# Minibinder variants against a Spiruromorpha globin domain

The target is a globin domain-containing protein from Spiruromorpha.

Target sequence: MSHSETKAKCLKVMNESGRVGNCDAAKQDGLNFYKYMFGHHPDLRVYFKGAENFTPTDVQNSDRFAKQGNSTISNNFELFDNLLNYGINTNVEFWERFGSNASGKIQNCDFSGQRVLLAVRILINTYDDSETFKAYARETVNRHIKFKMDRTLWAKFFTLFVNNLKEHTTVDEETEKAFQQIGKEFSDECIKHTVALNLPN

Starting binder: MSQKEVSKKLKKALFKDIDEHDEGKITAEELIEKFNKKLKEALKKVKTKEFKDKALIMSKLIKKFSGGSKEVLKAIVSMFF

Predicted complex (target, then binder):
Amino acid sequence: MSHSETKAKCLKVMNESGRVGNCDAAKQDGLNFYKYMFGHHPDLRVYFKGAENFTPTDVQNSDRFAKQGNSTISNNFELFDNLLNYGINTNVEFWERFGSNASGKIQNCDFSGQRVLLAVRILINTYDDSETFKAYARETVNRHIKFKMDRTLWAKFFTLFVNNLKEHTTVDEETEKAFQQIGKEFSDECIKHTVALNLPN
Amino acid sequence: MSQKEVSKKLKKALFKDIDEHDEGKITAEELIEKFNKKLKEALKKVKTKEFKDKALIMSKLIKKFSGGSKEVLKAIVSMFF
Repeated sequence: MSHSETKAKCLKVMNESGRVGNCDAAKQDGLNFYKYMFGHHPDLRVYFKGAENFTPTDVQNSDRFAKQGNSTISNNFELFDNLLNYGINTNVEFWERFGSNASGKIQNCDFSGQRVLLAVRILINTYDDSETFKAYARETVNRHIKFKMDRTLWAKFFTLFVNNLKEHTTVDEETEKAFQQIGKEFSDECIKHTVALNLPN
Repeated sequence: MSQKEVSKKLKKALFKDIDEHDEGKITAEELIEKFNKKLKEALKKVKTKEFKDKALIMSKLIKKFSGGSKEVLKAIVSMFF
């Protein structure tokens, strides 16, 4: 399957159950990923300081994992609505403040459901441009160095992501293989970069 | 000028271009052109692999997301600068 065909198959599923935006359905798509992770992979909760004991119900009810609802933040993941022809504004200032308060790992705003969906959409949209795709994979590693994330998680991420999508929409065998293809190339570059940076994890 | 200082100045300048586009003062094509010019100029000042990767990503993403809202575009710029 060509890179362009792989991209198209993944985007179709993302448009069904990986939506980004301010509407309830898009918010739920982001929450669903973290609910899946916390329910099925409780060992990964350690990376979410302050939420180490969260159940999937706690995730569902949490402002941290949902789009935060203060007036400047309620709109901060409208991005992909414009890409899907939905125009809703997002407050970038909140995103900067939330991310910049990362001296304690509690401010892992990059773990919001909308943020992960945006990151996956960027990977899918760049898959047909290998140089850009790999540069983004390396930058993703750079942004996660402070969390001391186990490098094997890069290889597991897209499997977790697809397994969540399969609970909420039909993911046929070819589309699942498409996500796995992107995931393998993503994780290979992430691990290569981890080694190149001589990271201990 | 350090990479941190170049990134800070670049971010402010790119945000201004986004604001002008949102206000209708420049087209999407002009926005892409202004981004690419500023990224090219910044690459003359900072030669690290990390900064080259960020500039490459930004130059490609502005083309793919130029139809987005100003908040979208600013969020993407903030990921890298």

All structures and binding changes are computed rather than measured, reflecting how a predictive model rates each variant's interface.

## 1. Lys70 to Asn and Met79 to Gln

Mutating binder Lys70 to Asn and Met79 to Gln leaves predicted binding about unchanged, so the starting design remains the incumbent, the best so far. Position 70 in helix 4 makes no consistent contact either way. Met79 packs against target Leu118 and Ile122, with a backbone hydrogen bond to Arg143. In a shifted pose, Gln79 instead meets target Leu84 and hydrogen-bonds to Tyr136, perhaps an even trade.

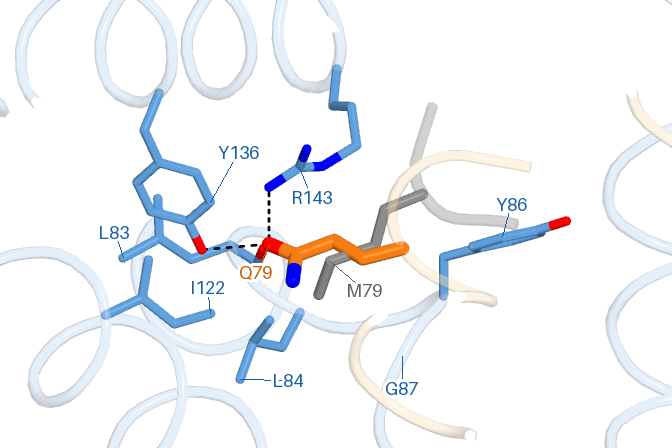
Met79 to Gln, with the old side chain gray, the new one orange and target residues, including Leu84, Ile122 and Tyr136, blue. Each close-up shows one of several predicted models, with close polar atoms joined by dashes; the text follows the consensus of the predictions, so the two can differ.

## 2. Glu50 to Ser

Swapped into the incumbent, Glu50 to Ser does not appreciably alter predicted binding and is not kept. Glu50 in helix 3 lies near the similarly charged target Glu139, whereas serine only grazes Glu139 and Asn142. Any repulsion here apparently costs little.

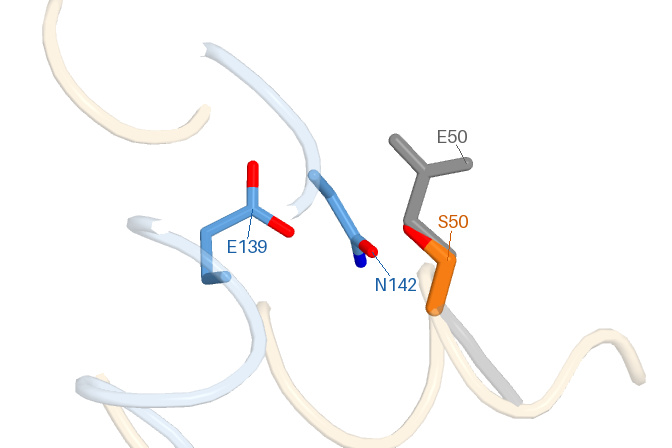
Glu50 to Ser beside target Glu139 and Asn142, with the old binder superimposed on the new pose.

## 3. Lys49 to Ile and Val72 to Leu

The mutant combining Lys49 to Ile and Val72 to Leu is a worse predicted binder than the incumbent. Lys49 sits near the positive target Arg138, and Val72 has no stable partner. The mutant cannot be placed reliably, so contacts do not explain the decline.

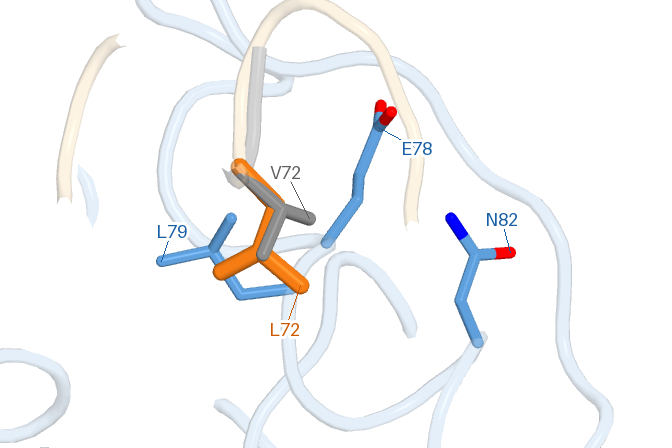
Val72 to Leu, superimposed on the earlier pose, with target Glu78, Leu79 and Asn82.

## 4. Ser2 to Lys and Leu56 to Pro

Ser2 to Lys with Leu56 to Pro renders the binder far less potent in the prediction. Loop residue Ser2 has no lasting contact, while Leu56 rests against target Glu131. No dependable pose emerges. Proline lacks a backbone amide hydrogen and may disrupt helix 3, although its effect is not isolated.

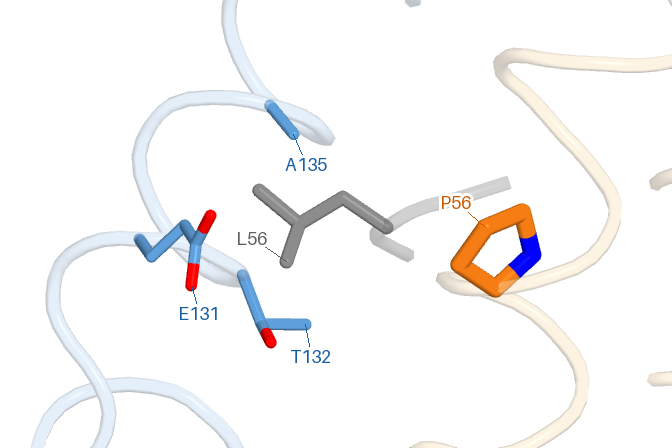
Leu56 to Pro with target Glu131, Thr132 and Ala135.

## 5. Lys64 to Val and Ala75 to Leu

Introduced together, Lys64 to Val and Ala75 to Leu boost predicted binding, and both are carried forward. Lys64 contacts target Asn125 and Thr126 but lies near the like-charged Lys7. Valine avoids that pairing and keeps the packing on Asn125, though not the hydrogen bond to its backbone. As the pose shifts, Leu75 reaches target Phe80, Leu84 and Leu118, where alanine had no firm contact. Reduced repulsion, added nonpolar burial or both could be responsible.

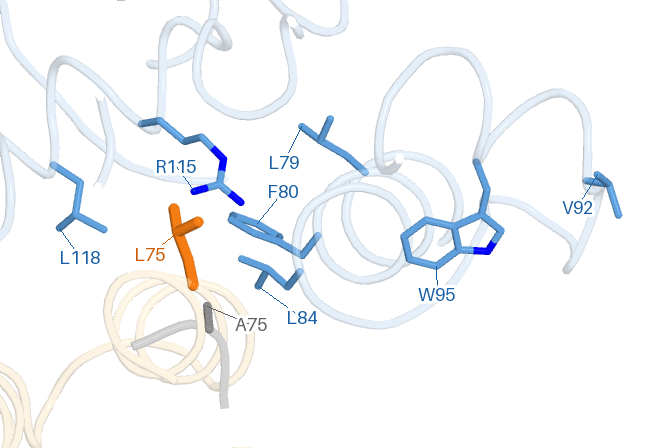
Ala75 to Leu with target residues including Phe80, Leu84 and Leu118.

## 6. Ile76 to Val and Ser78 to Trp

With Ile76 to Val and Ser78 to Trp, the mutant is a worse modelled binder than the incumbent. Shortening residue 76 loses its contact with target Leu118. Ser78 skims target Asn85, and the bulky tryptophan merely brushes Ile106 and Arg115. Binder Phe65 also leaves target Ile122, suggesting poorer hydrophobic packing overall.

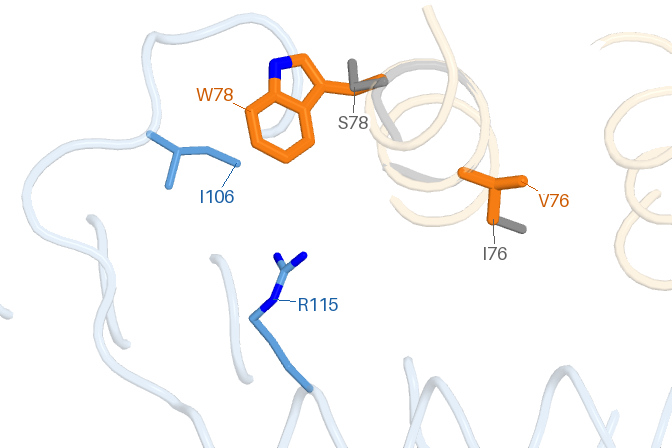
Ser78 to Trp and Ile76 to Val with target Ile106 and Arg115, the old binder overlaid on the new pose.

## 7. Leu56 to Ile and Leu61 to Phe

Leu56 to Ile and Leu61 to Phe are predicted to make the binder less potent. Residue 56 keeps target Glu131 and trades Thr132 for Ala135, but Phe61 hardly reaches target Ile122, against which leucine packed. Binder Val64, Phe65 and Leu75 lose packing too. The ring or the altered branching may keep helix 3 from seating closely.

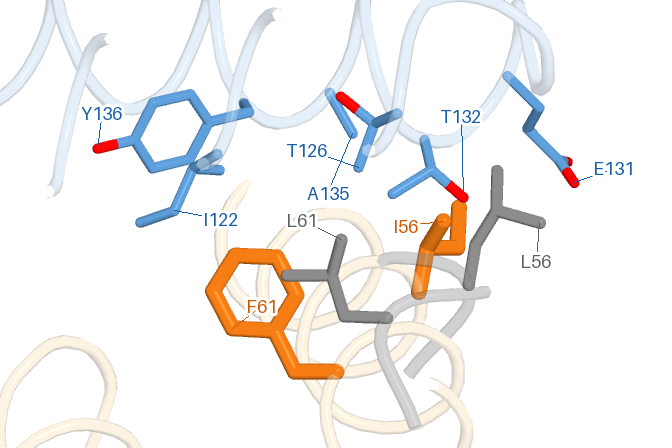
Leu56 to Ile and Leu61 to Phe with target residues including Ile122, Glu131 and Ala135.

## 8. Leu56 to Tyr and Leu75 to Ala

Placed in the incumbent, Leu56 to Tyr and Leu75 to Ala impair computed binding. Tyr56 adds a hydrogen bond to target Glu131, but Ala75 retains only a glancing contact with target Leu118. Binder Asp53 also loses its packing on target Ala135 and its salt bridge to Arg138. These losses seem to outweigh the new bond, and either mutation could be the cause.

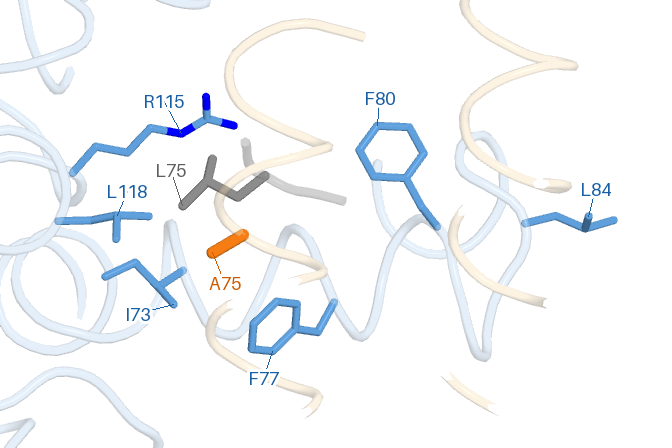
Leu75 to Ala with target residues including Phe80, Leu84 and Leu118.

## 9. Gly68 to Tyr

The Gly68 to Tyr mutant is a better predicted binder and becomes the incumbent. The loop glycine has no regular contact, and tyrosine only brushes target Val20 and Arg121, which explains little. The benefit may be indirect: replacing glycine can stiffen a loop, and the adjusted pose brings binder Val72 onto target Leu118.

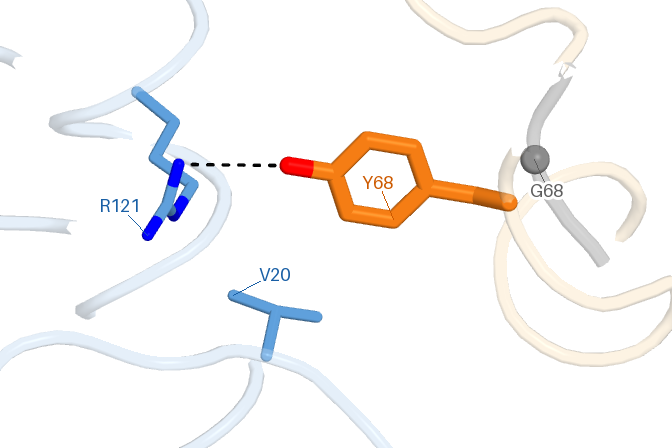
Gly68 to Tyr with target Val20 and Arg121.

## 10. Ile57 to Phe and Phe65 to Trp

Ile57 to Phe with Phe65 to Trp renders predicted binding much weaker. In the incumbent, Ile57 lies against target Ala135 and Tyr136, and Phe65 against target Leu118, Arg121 and Ile122. The mutant yields no trustworthy pose, so crowding by one or both larger rings is only a possibility.

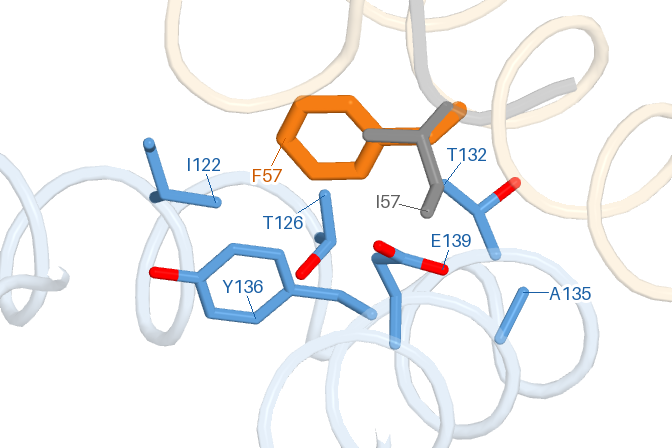
Ile57 to Phe, overlaid on the earlier pose, with target residues including Ala135 and Tyr136.

## 11. Lys60 to His and Leu75 to Asp

Substituted into the incumbent, Lys60 to His and Leu75 to Asp leave modelled binding much the same, and neither is kept. His60 replaces a salt bridge to target Asp129 with hydrogen bonds to Asp129 and the Asn125 backbone. Asp75 largely gives up leucine's packing on target Arg115 and Leu118. The effects may cancel, or both may be small.

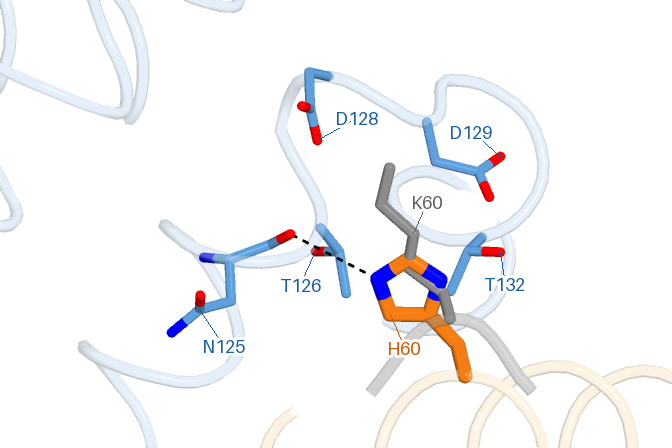
Lys60 to His with target residues including Asn125, Asp129 and Thr132.

## 12. Asp53 to Glu

The Asp53 to Glu mutant is expected to bind worse than the incumbent. Both acids pack against target Ala135 and form a salt bridge with Arg138. However, the pose moves, and binder Met79 loses its backbone hydrogen bond to target Arg143. Accommodating the extra methylene plausibly displaces the binder, so length appears to matter even with charge preserved.

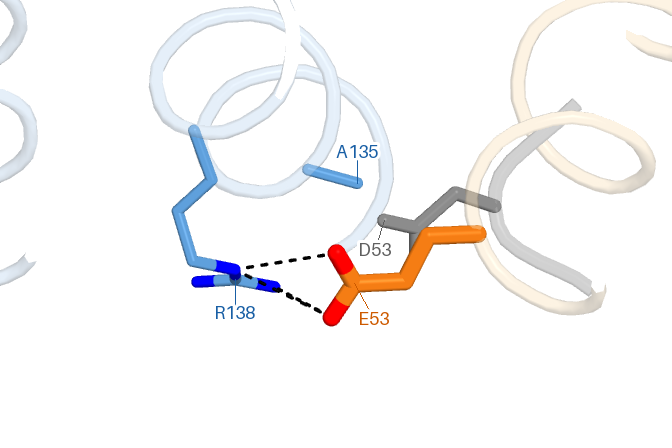
Asp53 to Glu with target Ala135 and Arg138.

## 13. Phe65 to Ile

Phe65 to Ile makes the binder far less potent in the model. Isoleucine holds none of the ring's contacts with target Leu118, Arg121 and Ile122, and binder Lys54 loses its salt bridge to target Glu139. Hydrophobicity alone seems insufficient, probably because the shorter, branched side chain lacks phenylalanine's reach and flat face.

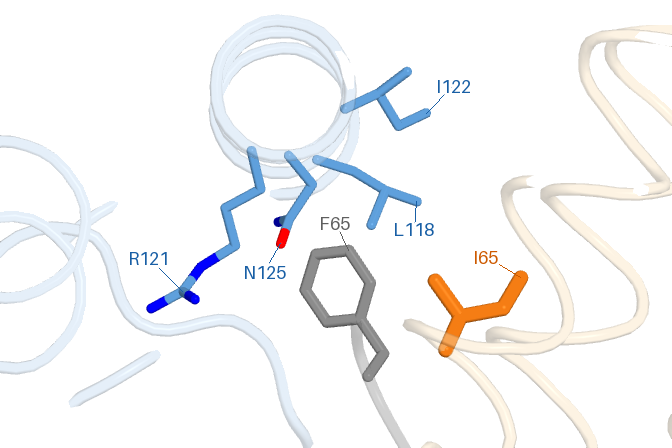
Phe65 to Ile with target Leu118, Arg121, Ile122 and Asn125.

## 14. Asp53 to Ala and Phe65 to Leu

Applied together, Asp53 to Ala and Phe65 to Leu severely impair predicted binding. Ala53 loses hold of target Ala135 and Arg138, while Leu65 only skims target Ile122 and Asn125. Losing both the salt bridge and the aromatic packing is a likely cause, though their shares cannot be separated.

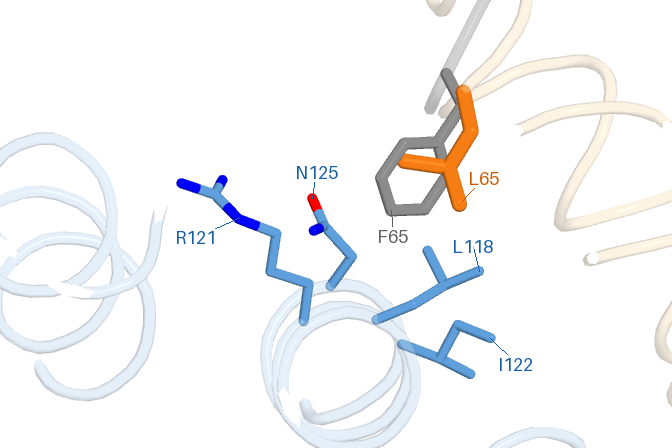
Phe65 to Leu with target Leu118, Arg121, Ile122 and Asn125.

## 15. Leu75 to Ala

The Leu75 to Ala mutant is predicted to bind about as well as the incumbent, which is retained. Alanine makes only slight contact with target Arg115 and Leu118, so leucine's packing there seems dispensable. This points toward Val64 in mutant 5 and Tyr56 in mutant 8 as the influential changes, although those backgrounds and poses differ.

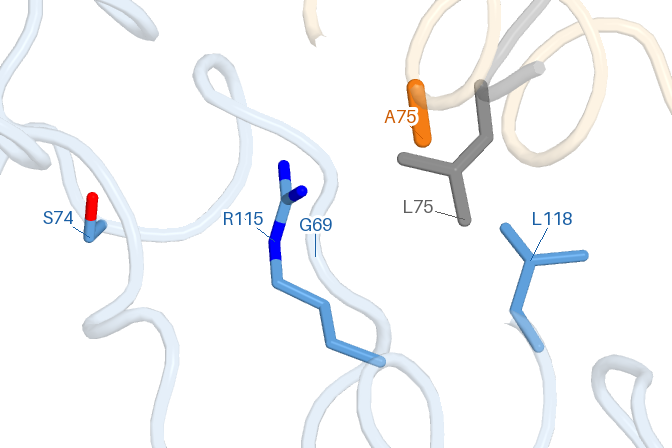
Leu75 to Ala with target residues including Arg115 and Leu118.

## 16. Lys45 to Glu and Phe80 to Ile

Lys45 to Glu with Phe80 to Ile renders the binder more potent in the prediction, and both enter the incumbent. Position 45 in helix 2 has no persistent contact either way. Binder Phe80 touches target Tyr136 and Glu139, whereas the smaller isoleucine keeps only Tyr136. Binder Ile57 now reaches Glu139, and Ser78 gains a backbone hydrogen bond to target Arg143. Less bulk may let helix 4 settle, but a charge effect from Glu45 cannot be excluded.

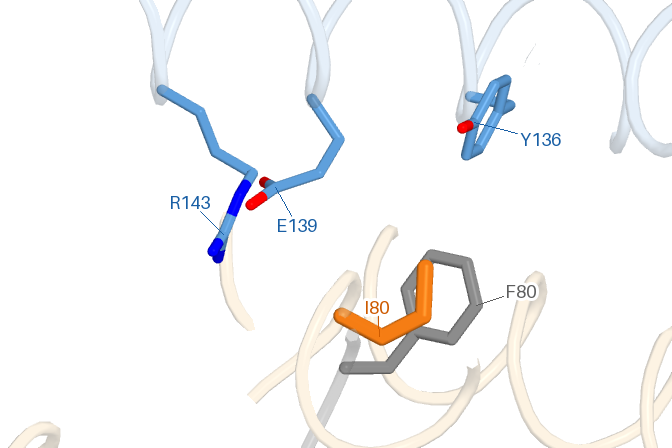
Phe80 to Ile with target Tyr136, Glu139 and Arg143.

## 17. Lys60 to Gln and Val72 to Ile

Swapped in, Lys60 to Gln and Val72 to Ile make little difference to computed binding and are not adopted. Gln60 keeps target Thr132 but loses the salt bridge to Asp129. Ile72, like valine, contacts target Val20 and Leu118. As in mutant 11, the salt bridge appears optional.

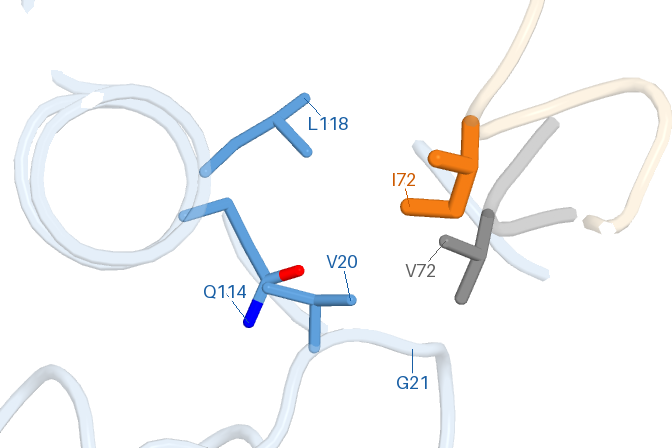
Val72 to Ile with target residues including Val20 and Leu118.

## 18. Glu50 to Lys and Asp53 to Ile

The mutant carrying Glu50 to Lys and Asp53 to Ile is a far worse predicted binder than the incumbent. Lys50 removes a like-charge pairing with target Glu139 but scarcely touches it. Ile53 moves onto that glutamate, abandoning target Ala135 and Arg138, and binder Lys54 loses its salt bridge too. Earlier mutants make position 53 the likelier cause, though it is not isolated here.

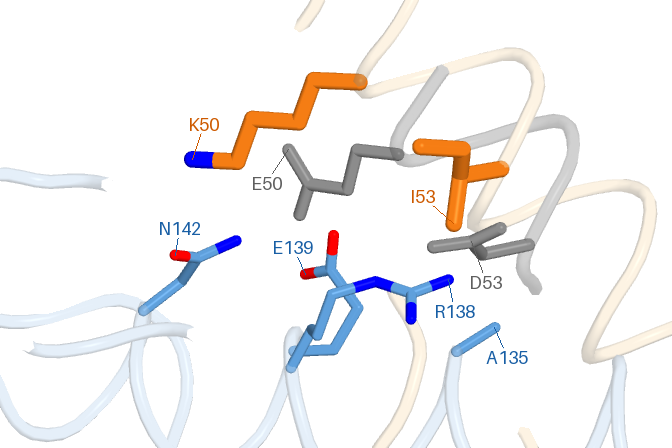
Asp53 to Ile and Glu50 to Lys with target Ala135, Arg138, Glu139 and Asn142.

## Final design and target preferences

Mutant 16 ranks highest, with far better predicted binding than the start. It carries Lys45 to Glu, Lys64 to Val, Gly68 to Tyr, Ala75 to Leu and Phe80 to Ile.

Final binder: MSQKEVSKKLKKALFKDIDEHDEGKITAEELIEKFNKKLKEALKEVKTKEFKDKALIMSKLIKVFSGYSKEVLKLIVSMIF

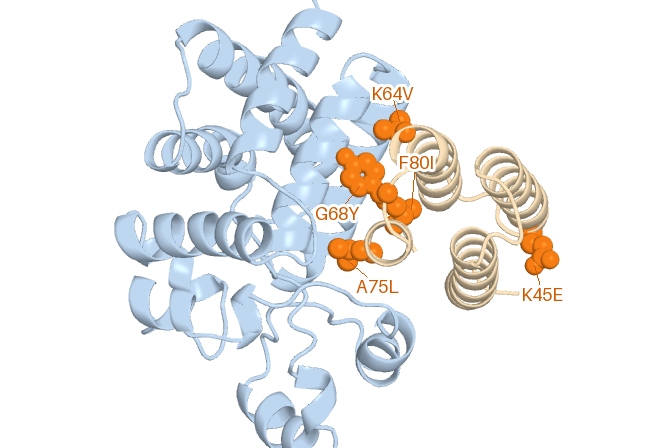
The final complex, with the target pale blue, the binder pale orange and side chains that differ from the start as orange spheres.

The predictions favor a closely fitted nonpolar face on binder helices 3 and 4, bordered by salt bridges. The clearest preferences are phenylalanine at binder position 65, against target Leu118, Arg121 and Ile122, and the short aspartate at 53, paired with target Arg138. Aliphatic side chains at binder positions 56, 57, 61, 72 and 76 complete the packing, while Ser78 and Met79 make backbone hydrogen bonds to target Arg143.

Within the binder, tyrosine is favored over glycine at 68, whereas Val64 and Ile80 are supported only by paired mutations. Positions 60 and 75 tolerate varied chemistry, and 50 accepts serine. The predictions argue against replacing Phe65 or lengthening Asp53 and, less certainly, against removing the charge at 53, putting proline in helix 3 or adding aromatic bulk at 56, 57, 61 or 78.